Biochemist: The target is a DUF7344 domain-containing protein from Halobacteria, possibly just one domain of it, and the binder is a nanobody.

Target: MTQQQLYPREIDDLLNLIANHRRRSVLSYFRDSTADVTSVSTLANEISDQCPGDAERVARQLHHSALPRLADAGVVDYDARSNVVQYRGHTELEILLDGIADL

Starting nanobody: QVQLVESGGGSVQAGGSLRLSCAASGNISSIKVMGWFRQAPGKEREGVAALDLVRGKTYYADSVKGRFTVSLDNAKNTVYLQMNSLKPEDTALYYCAAAPYPGFGRRFQTDFYNYWGQGTQVTVSA

Folding the sequences together gives this model.
Amino acid sequence: MTQQQLYPREIDDLLNLIANHRRRSVLSYFRDSTADVTSVSTLANEISDQCPGDAERVARQLHHSALPRLADAGVVDYDARSNVVQYRGHTELEILLDGIADL
Amino acid sequence: QVQLVESGGGSVQAGGSLRLSCAASGNISSIKVMGWFRQAPGKEREGVAALDLVRGKTYYADSVKGRFTVSLDNAKNTVYLQMNSLKPEDTALYYCAAAPYPGFGRRFQTDFYNYWGQGTQVTVSA
């Protein structure tokens, strides 16, 4: 199988996705998880020490900003009514995150 | 192509120990994750443990955490599953699997893995 090649704009889009610390914290949560589903409250509690504000504020920011942005990119499915987050995965994004986490 | 061969299965009384081996061969330099799965009669195949080969990080299902340990012997290209304090509910056909991708949150999903062994039977009697 030949190596997958990304166009410059696709690389820019991936870098923009990880340019935000809350979005990186969400991805890192799933990086270390054995499951691909969680609740917004569990997620907020687990990442709150990496984000400004308490867990309640983090949960609101996830609901209004970070999760919708990741959902628009197809990285998660987010059901605002049930507050369930389903991680769908993104191979290139995961490779990029692993690369910067080790720097 | 990657080939995976499990060994080390057998019968043991509850409370006993076994060590499973998964020997990998072929184009193994591309592999980033290895996983252990099991399938009990009448049940679906379930994830048990996984090893991120790049970061050296291990992951365990809640049902085996503290009892099972994954390790790697780079010189032999072999991943081990040390199973201690075995219970009758651990009885299953055990498989190793390998994938060339990081697999955030999906290392316990069967469809994440590209390569599979044929399995080794573990039987734990009461």

Where is the site?

Structural biologist: It spans helical target residues, including Phe30, Arg31 and Glu94 to Asp98, the strand residue Tyr87, and loops at Asp32 to Asp36 and Arg88 to His90. The nanobody approaches with CDR2 and CDR3. Numbering is sequential along each chain, with no antibody scheme. However believable they seem, all the structures and binding effects here are computed, not measured.

Biochemist: What do the nanobody substitutions Y59R and G103N do together?

Structural biologist: The modelled interface deteriorates sharply. In the starting design, Tyr59 in CDR2 rests against target Asp32 and Thr34, and the backbone of Gly103 in CDR3 hydrogen-bonds to target Glu94. The new design has no reliable placement, and either substitution could be responsible.

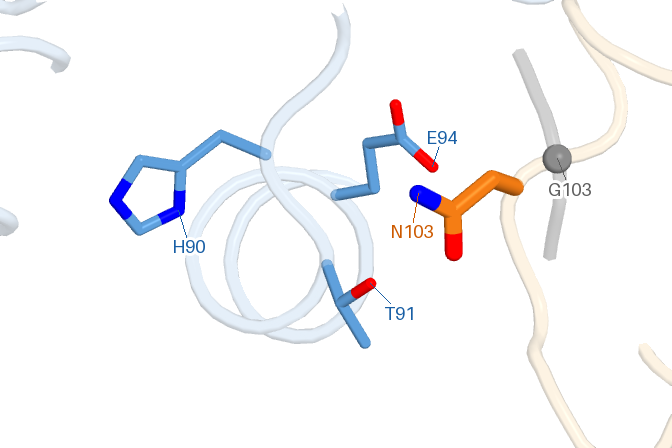
G103N overlaid on the earlier pose near target His90, Thr91 and Glu94, with the old side chain gray, the new one orange and target residues blue. Each close-up shows one of several predicted models, with close polar atoms joined by dashes; the text counts only contacts that most of the models share.

Biochemist: And G103L alone?

Structural biologist: It is predicted to be very harmful. The backbone bond to target Glu94 gives way to an uncertain pose. Since both asparagine and leucine appear in poor designs, I infer that this spot needs glycine's small size or backbone freedom.

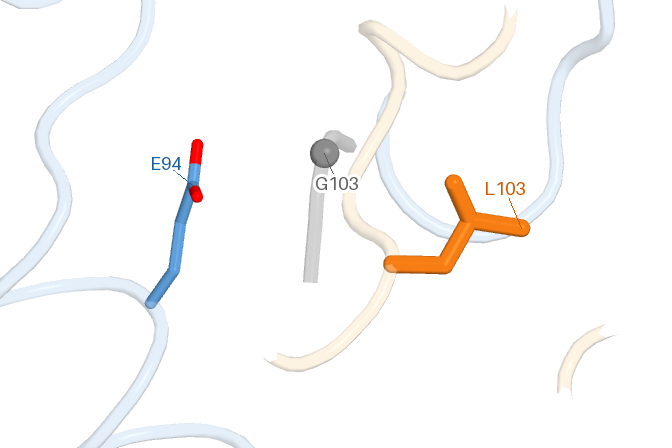
G103L beside target Glu94.

Biochemist: What about F104Y, next door?

Structural biologist: That is expected to enhance affinity greatly, and it becomes the parent sequence, the best so far, on which further designs build. Phe104 lies among target Phe30, Arg31, Tyr87, Glu94, Leu97 and Asp98. Tyrosine keeps those contacts and the backbone bond to Glu94, reaches Leu27, and adds hydrogen bonds to Asp98 and the Glu94 backbone. A ring tipped with a hydroxyl seems to suit this partly greasy, partly polar pocket. Elsewhere, binder Tyr59 gains a bond to the target's Arg31 backbone, while binder Lys57 loses its salt bridge to target Asp32.

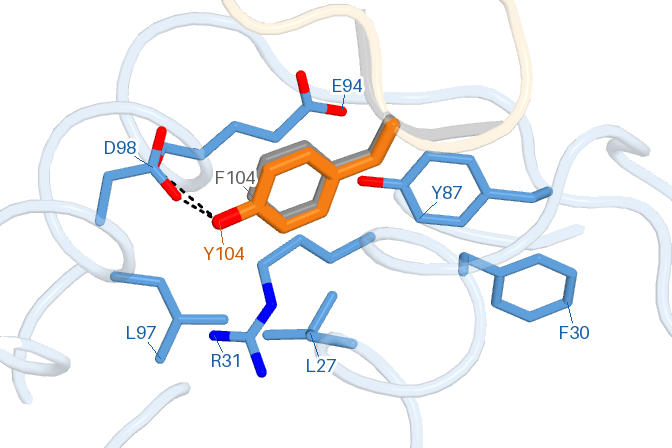
F104Y among target Leu27, Phe30, Arg31, Tyr87, Glu94, Leu97 and Asp98.

Biochemist: How does G105S with R106W fare?

Structural biologist: By the model, it is far less likely to bind. In the parent sequence, Gly105 makes backbone-to-backbone hydrogen bonds with target Phe30 and Asp36, and Arg106 forms a salt bridge with target Glu94. No dependable pose emerges. Serine may crowd that close backbone approach, and tryptophan cannot supply the charge.

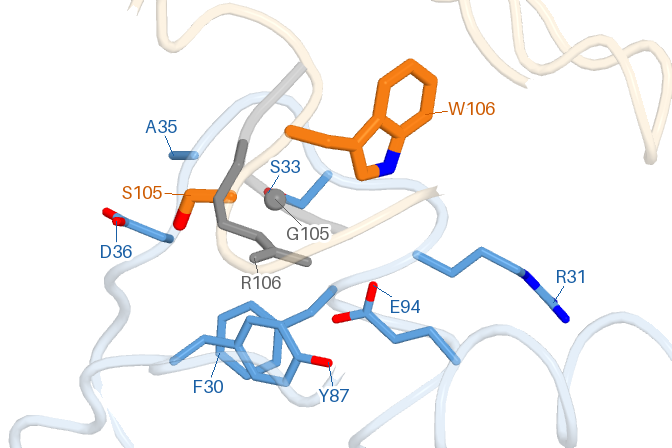
G105S and R106W overlaid on the earlier pose, near target Phe30, Asp36, Tyr87 and Glu94.

Biochemist: Take Y59D with Y104R.

Structural biologist: A large drop in affinity is expected. Both binder tyrosines go, one from target Asp32 and Thr34, the other from the pocket, and the pose becomes uncertain. Aspartate would face the like charge of target Asp32, while arginine would bring a positive charge near Leu27, Phe30 and Arg31. Either could be costly.

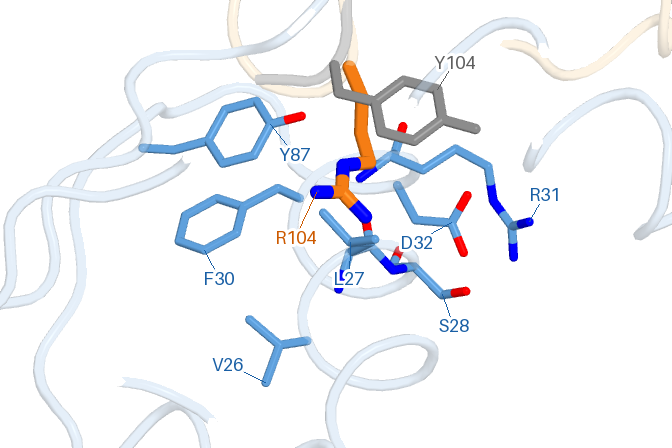
Y104R overlaid on the earlier pose, near target Leu27, Phe30, Arg31 and Tyr87.

Biochemist: What happens with R55L and R107E?

Structural biologist: The pair is predicted to do serious harm. Arg55 in CDR2 lies against target Arg31, despite their like charges, and forms a salt bridge with target Asp32. Arg107 in CDR3 hydrogen-bonds to the Arg31 backbone. The design cannot be placed with confidence, perhaps because leucine cannot pair with an acid and glutamate cannot donate to a backbone carbonyl.

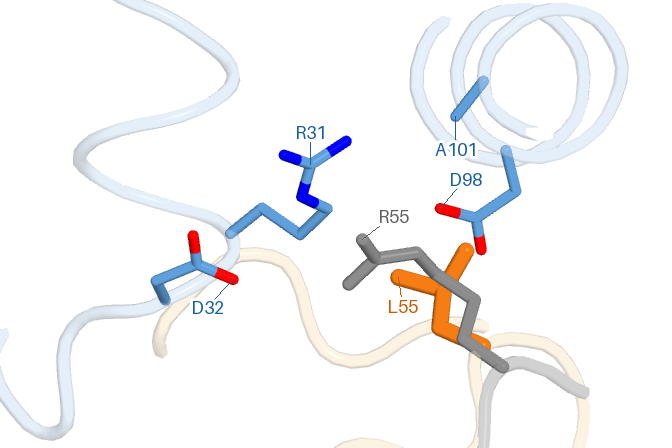
R55L overlaid on the earlier pose, near target Arg31, Asp32 and Asp98.

Biochemist: And R55E with P102H?

Structural biologist: The modelled interface deteriorates badly, leaving no trustworthy pose. Glutamate might complement target Arg31, but it would repel Asp32, the former partner of binder Arg55. Binder Pro102 sits against target Glu94 and Ile95, and histidine gives up the ring that may brace CDR3 there. The effects cannot be separated.

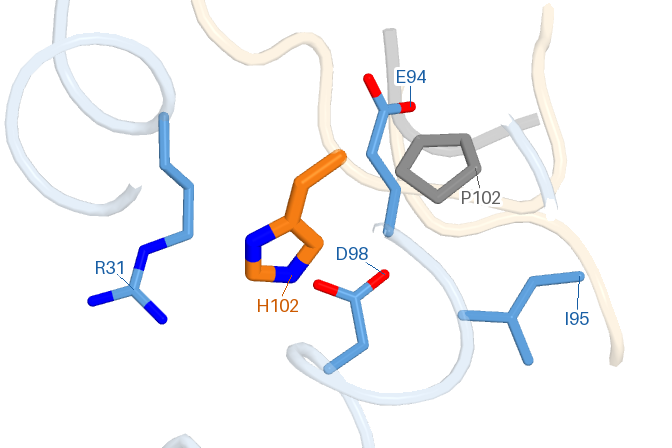
P102H near target Arg31, Glu94, Ile95 and Asp98.

Biochemist: Suppose we have R106Q and R107Y.

Structural biologist: Binding becomes much less likely, by the model. These arginines supply the salt bridge to target Glu94 and the bond to the target's Arg31 backbone, and no convincing pose replaces that arrangement. Both new residues can hydrogen-bond, but neither is positively charged, which may matter at such an acidic site.

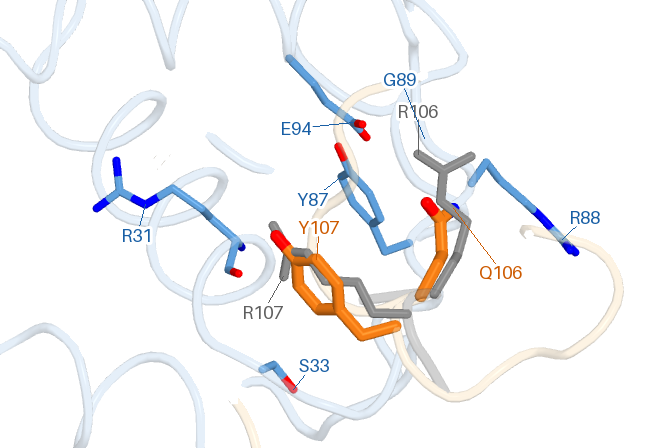
R106Q and R107Y overlaid on the earlier pose, near target Arg31, Tyr87, Gly89 and Glu94.

Biochemist: What comes of Y59W with Q109R?

Structural biologist: The modelled interface improves, and this design is now the parent sequence. Trp59 still rests on target Asp32 and Thr34, but its hydrogen bond goes to the backbone of Asp32 instead of Arg31. In CDR3, Arg109 turns glutamine's hydrogen bond with target Asp36 into a salt bridge. Binder Lys57 and Pro102 also settle against target Asp32 and Asp98, respectively. The broader ring and the charge pairing are both plausible contributors.

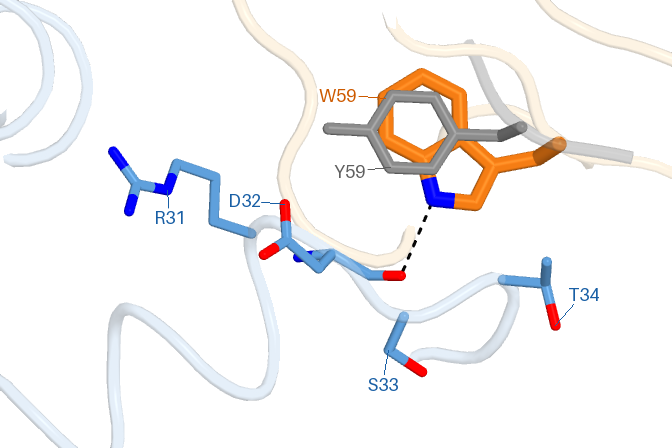
Y59W beside target Arg31, Asp32, Ser33 and Thr34.

Biochemist: How about Y104W?

Structural biologist: It is expected to reduce affinity. Tryptophan keeps most of tyrosine's neighbours but loses the contact with target Phe30 and the hydrogen bonds to Glu94 and Asp98. Binder Pro102 also leaves target Asp98. The larger ring apparently sits less well in this pocket.

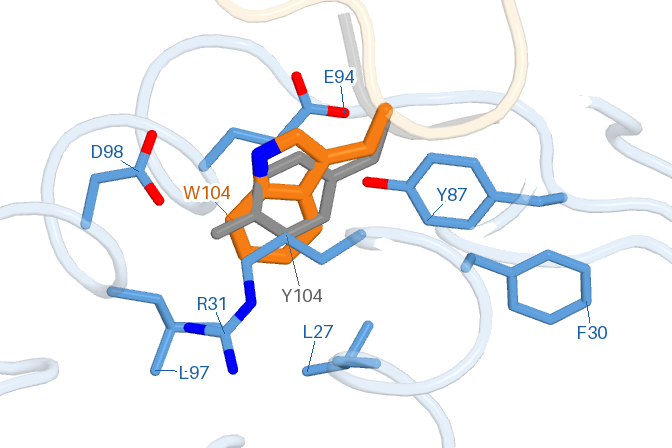
Y104W among target Leu27, Phe30, Arg31, Tyr87, Glu94, Leu97 and Asp98.

Biochemist: And G105T together with R107N?

Structural biologist: The prediction is strongly harmful, with no settled pose. Branched threonine may obstruct Gly105's backbone bonds to target Phe30 and Asp36, and asparagine may be too short to reach the target's Arg31 backbone as Arg107 does. That fits the earlier designs at these positions, though neither is ever changed alone.

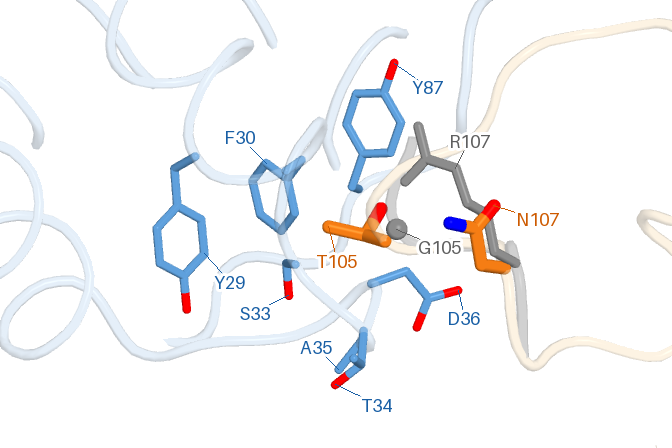
G105T and R107N overlaid on the earlier pose, near target Phe30, Ser33, Asp36 and Tyr87.

Biochemist: What does Y104E do?

Structural biologist: It is expected to reduce affinity severely, and the model finds no credible placement. Glutamate removes the ring that lies against target Leu27, Phe30 and Leu97, and would put a negative charge near Glu94 and Asp98. Lost packing and repulsion probably both count.

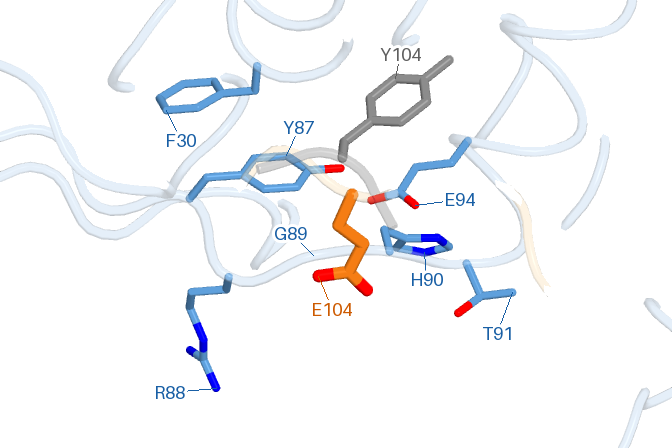
Y104E overlaid on the earlier pose, near target Phe30, Tyr87, Thr91 and Glu94.

Biochemist: And the reversal, Y104F?

Structural biologist: That is predicted to be harmless, though no gain, so the parent sequence keeps tyrosine. Phenylalanine retains all the packing and its backbone bond to target Glu94, losing the bonds to Asp98 and the Glu94 backbone. With binder Trp59 and Arg109 present, the hydroxyl seems dispensable. The contacts don't explain why it mattered so much earlier.

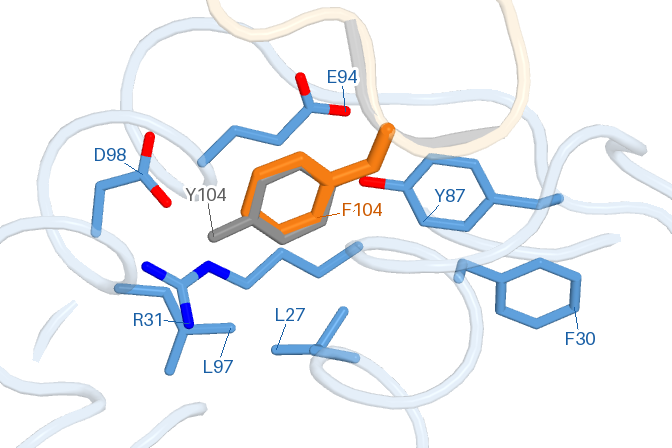
Y104F among target Leu27, Phe30, Arg31, Tyr87, Glu94, Leu97 and Asp98.

Biochemist: What is the effect of K32R with Y101S?

Structural biologist: The design is more likely to bind, by the model, and takes over as the parent sequence. Binder Lys32 in CDR1 has no consistent contact, whereas arginine forms a salt bridge with target Asp98. Binder Tyr101 touches target Thr91 and bonds to the Met1 backbone; serine stays against Thr91 and hydrogen-bonds to it instead. Binder Arg106 gains contact with target Asp36, while Pro102 loses its contact with Asp98. Arginine's reach and serine's compact hydroxyl may both help, but neither can be credited alone.

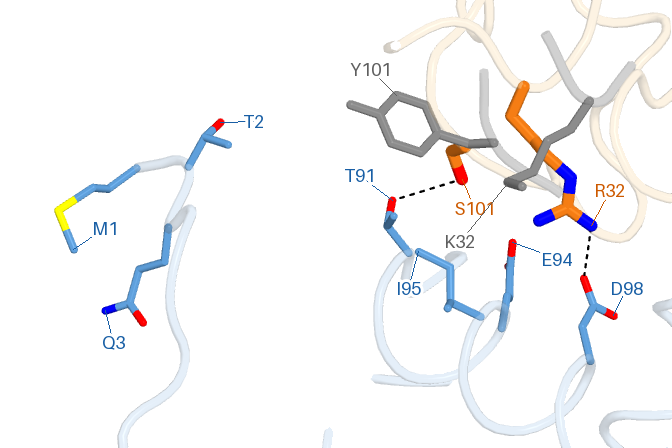
Y101S and K32R near target Met1, Thr91, Glu94, Ile95 and Asp98.

Biochemist: How about K57R with Y104G?

Structural biologist: Here the modelled interface deteriorates greatly. Binder Lys57 only grazes target Asp32, and arginine makes a salt bridge there, though close to the like charge of target Arg31. Binder Arg55 also gains bridges to target Asp98 and Asp102. Gly104, however, merely brushes the pocket that tyrosine fills. I infer that extra charge pairs cannot make up for the missing ring.

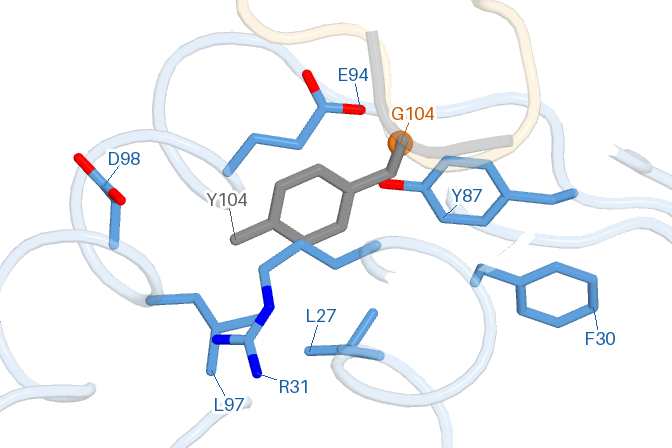
Y104G among target Leu27, Phe30, Arg31, Tyr87, Glu94, Leu97 and Asp98.

Biochemist: And F108Y?

Structural biologist: A steep loss of affinity is predicted. Like Phe108, tyrosine rests on target Thr34, and it adds a hydrogen bond to Asp36. But binder Arg55 loses its salt bridge to target Asp32, and Trp59 loses its packing and hydrogen bond there, although Lys57 gains a bridge. The hydroxyl may shift the nanobody enough to unsettle CDR2, so a new bond needs judging against the whole interface.

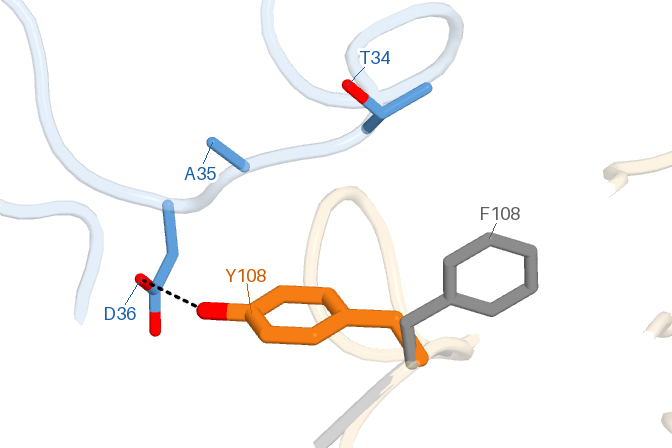
F108Y beside target Thr34, Ala35 and Asp36.

Biochemist: Which design is best overall?

Structural biologist: The one carrying K32R, Y59W, Y101S, F104Y and Q109R. It is far more likely to bind than the start, by the model, and its predicted interface is confident.

Final nanobody: QVQLVESGGGSVQAGGSLRLSCAASGNISSIRVMGWFRQAPGKEREGVAALDLVRGKTWYADSVKGRFTVSLDNAKNTVYLQMNSLKPEDTALYYCAAAPSPGYGRRFRTDFYNYWGQGTQVTVSA

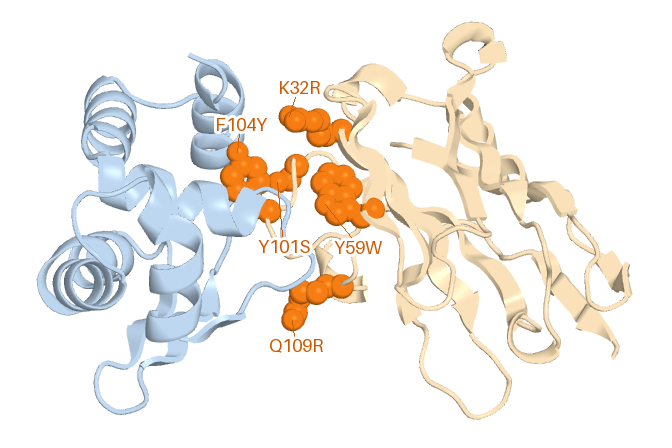
The whole final complex, with the target pale blue, the binder pale orange and side chains that differ from the start as orange spheres.

Biochemist: So what does this target want from a binder?

Structural biologist: The predictions favor tyrosine or phenylalanine at binder position 104, filling the pocket around target Leu27, Phe30, Tyr87 and Leu97. They favor glycine on either side, where the backbone bonds to the target, with Pro102 retained and a small polar Ser101 beside target Thr91.

Around that core, they favor binder arginines at 32, 55, 106 and 109, facing target Asp98, Asp32, Glu94 and Asp36, respectively, and at 107 for the Arg31 backbone. Binder Trp59 and Phe108 cover the target's Thr34 loop. Most of these preferences come from paired substitutions, so they are less certain individually.

The changes to avoid, by the model, are side chains on those glycines, loss of those arginines, acids near the target's acids, a hydroxyl on Phe108, and a charged, tiny or oversized residue at 104.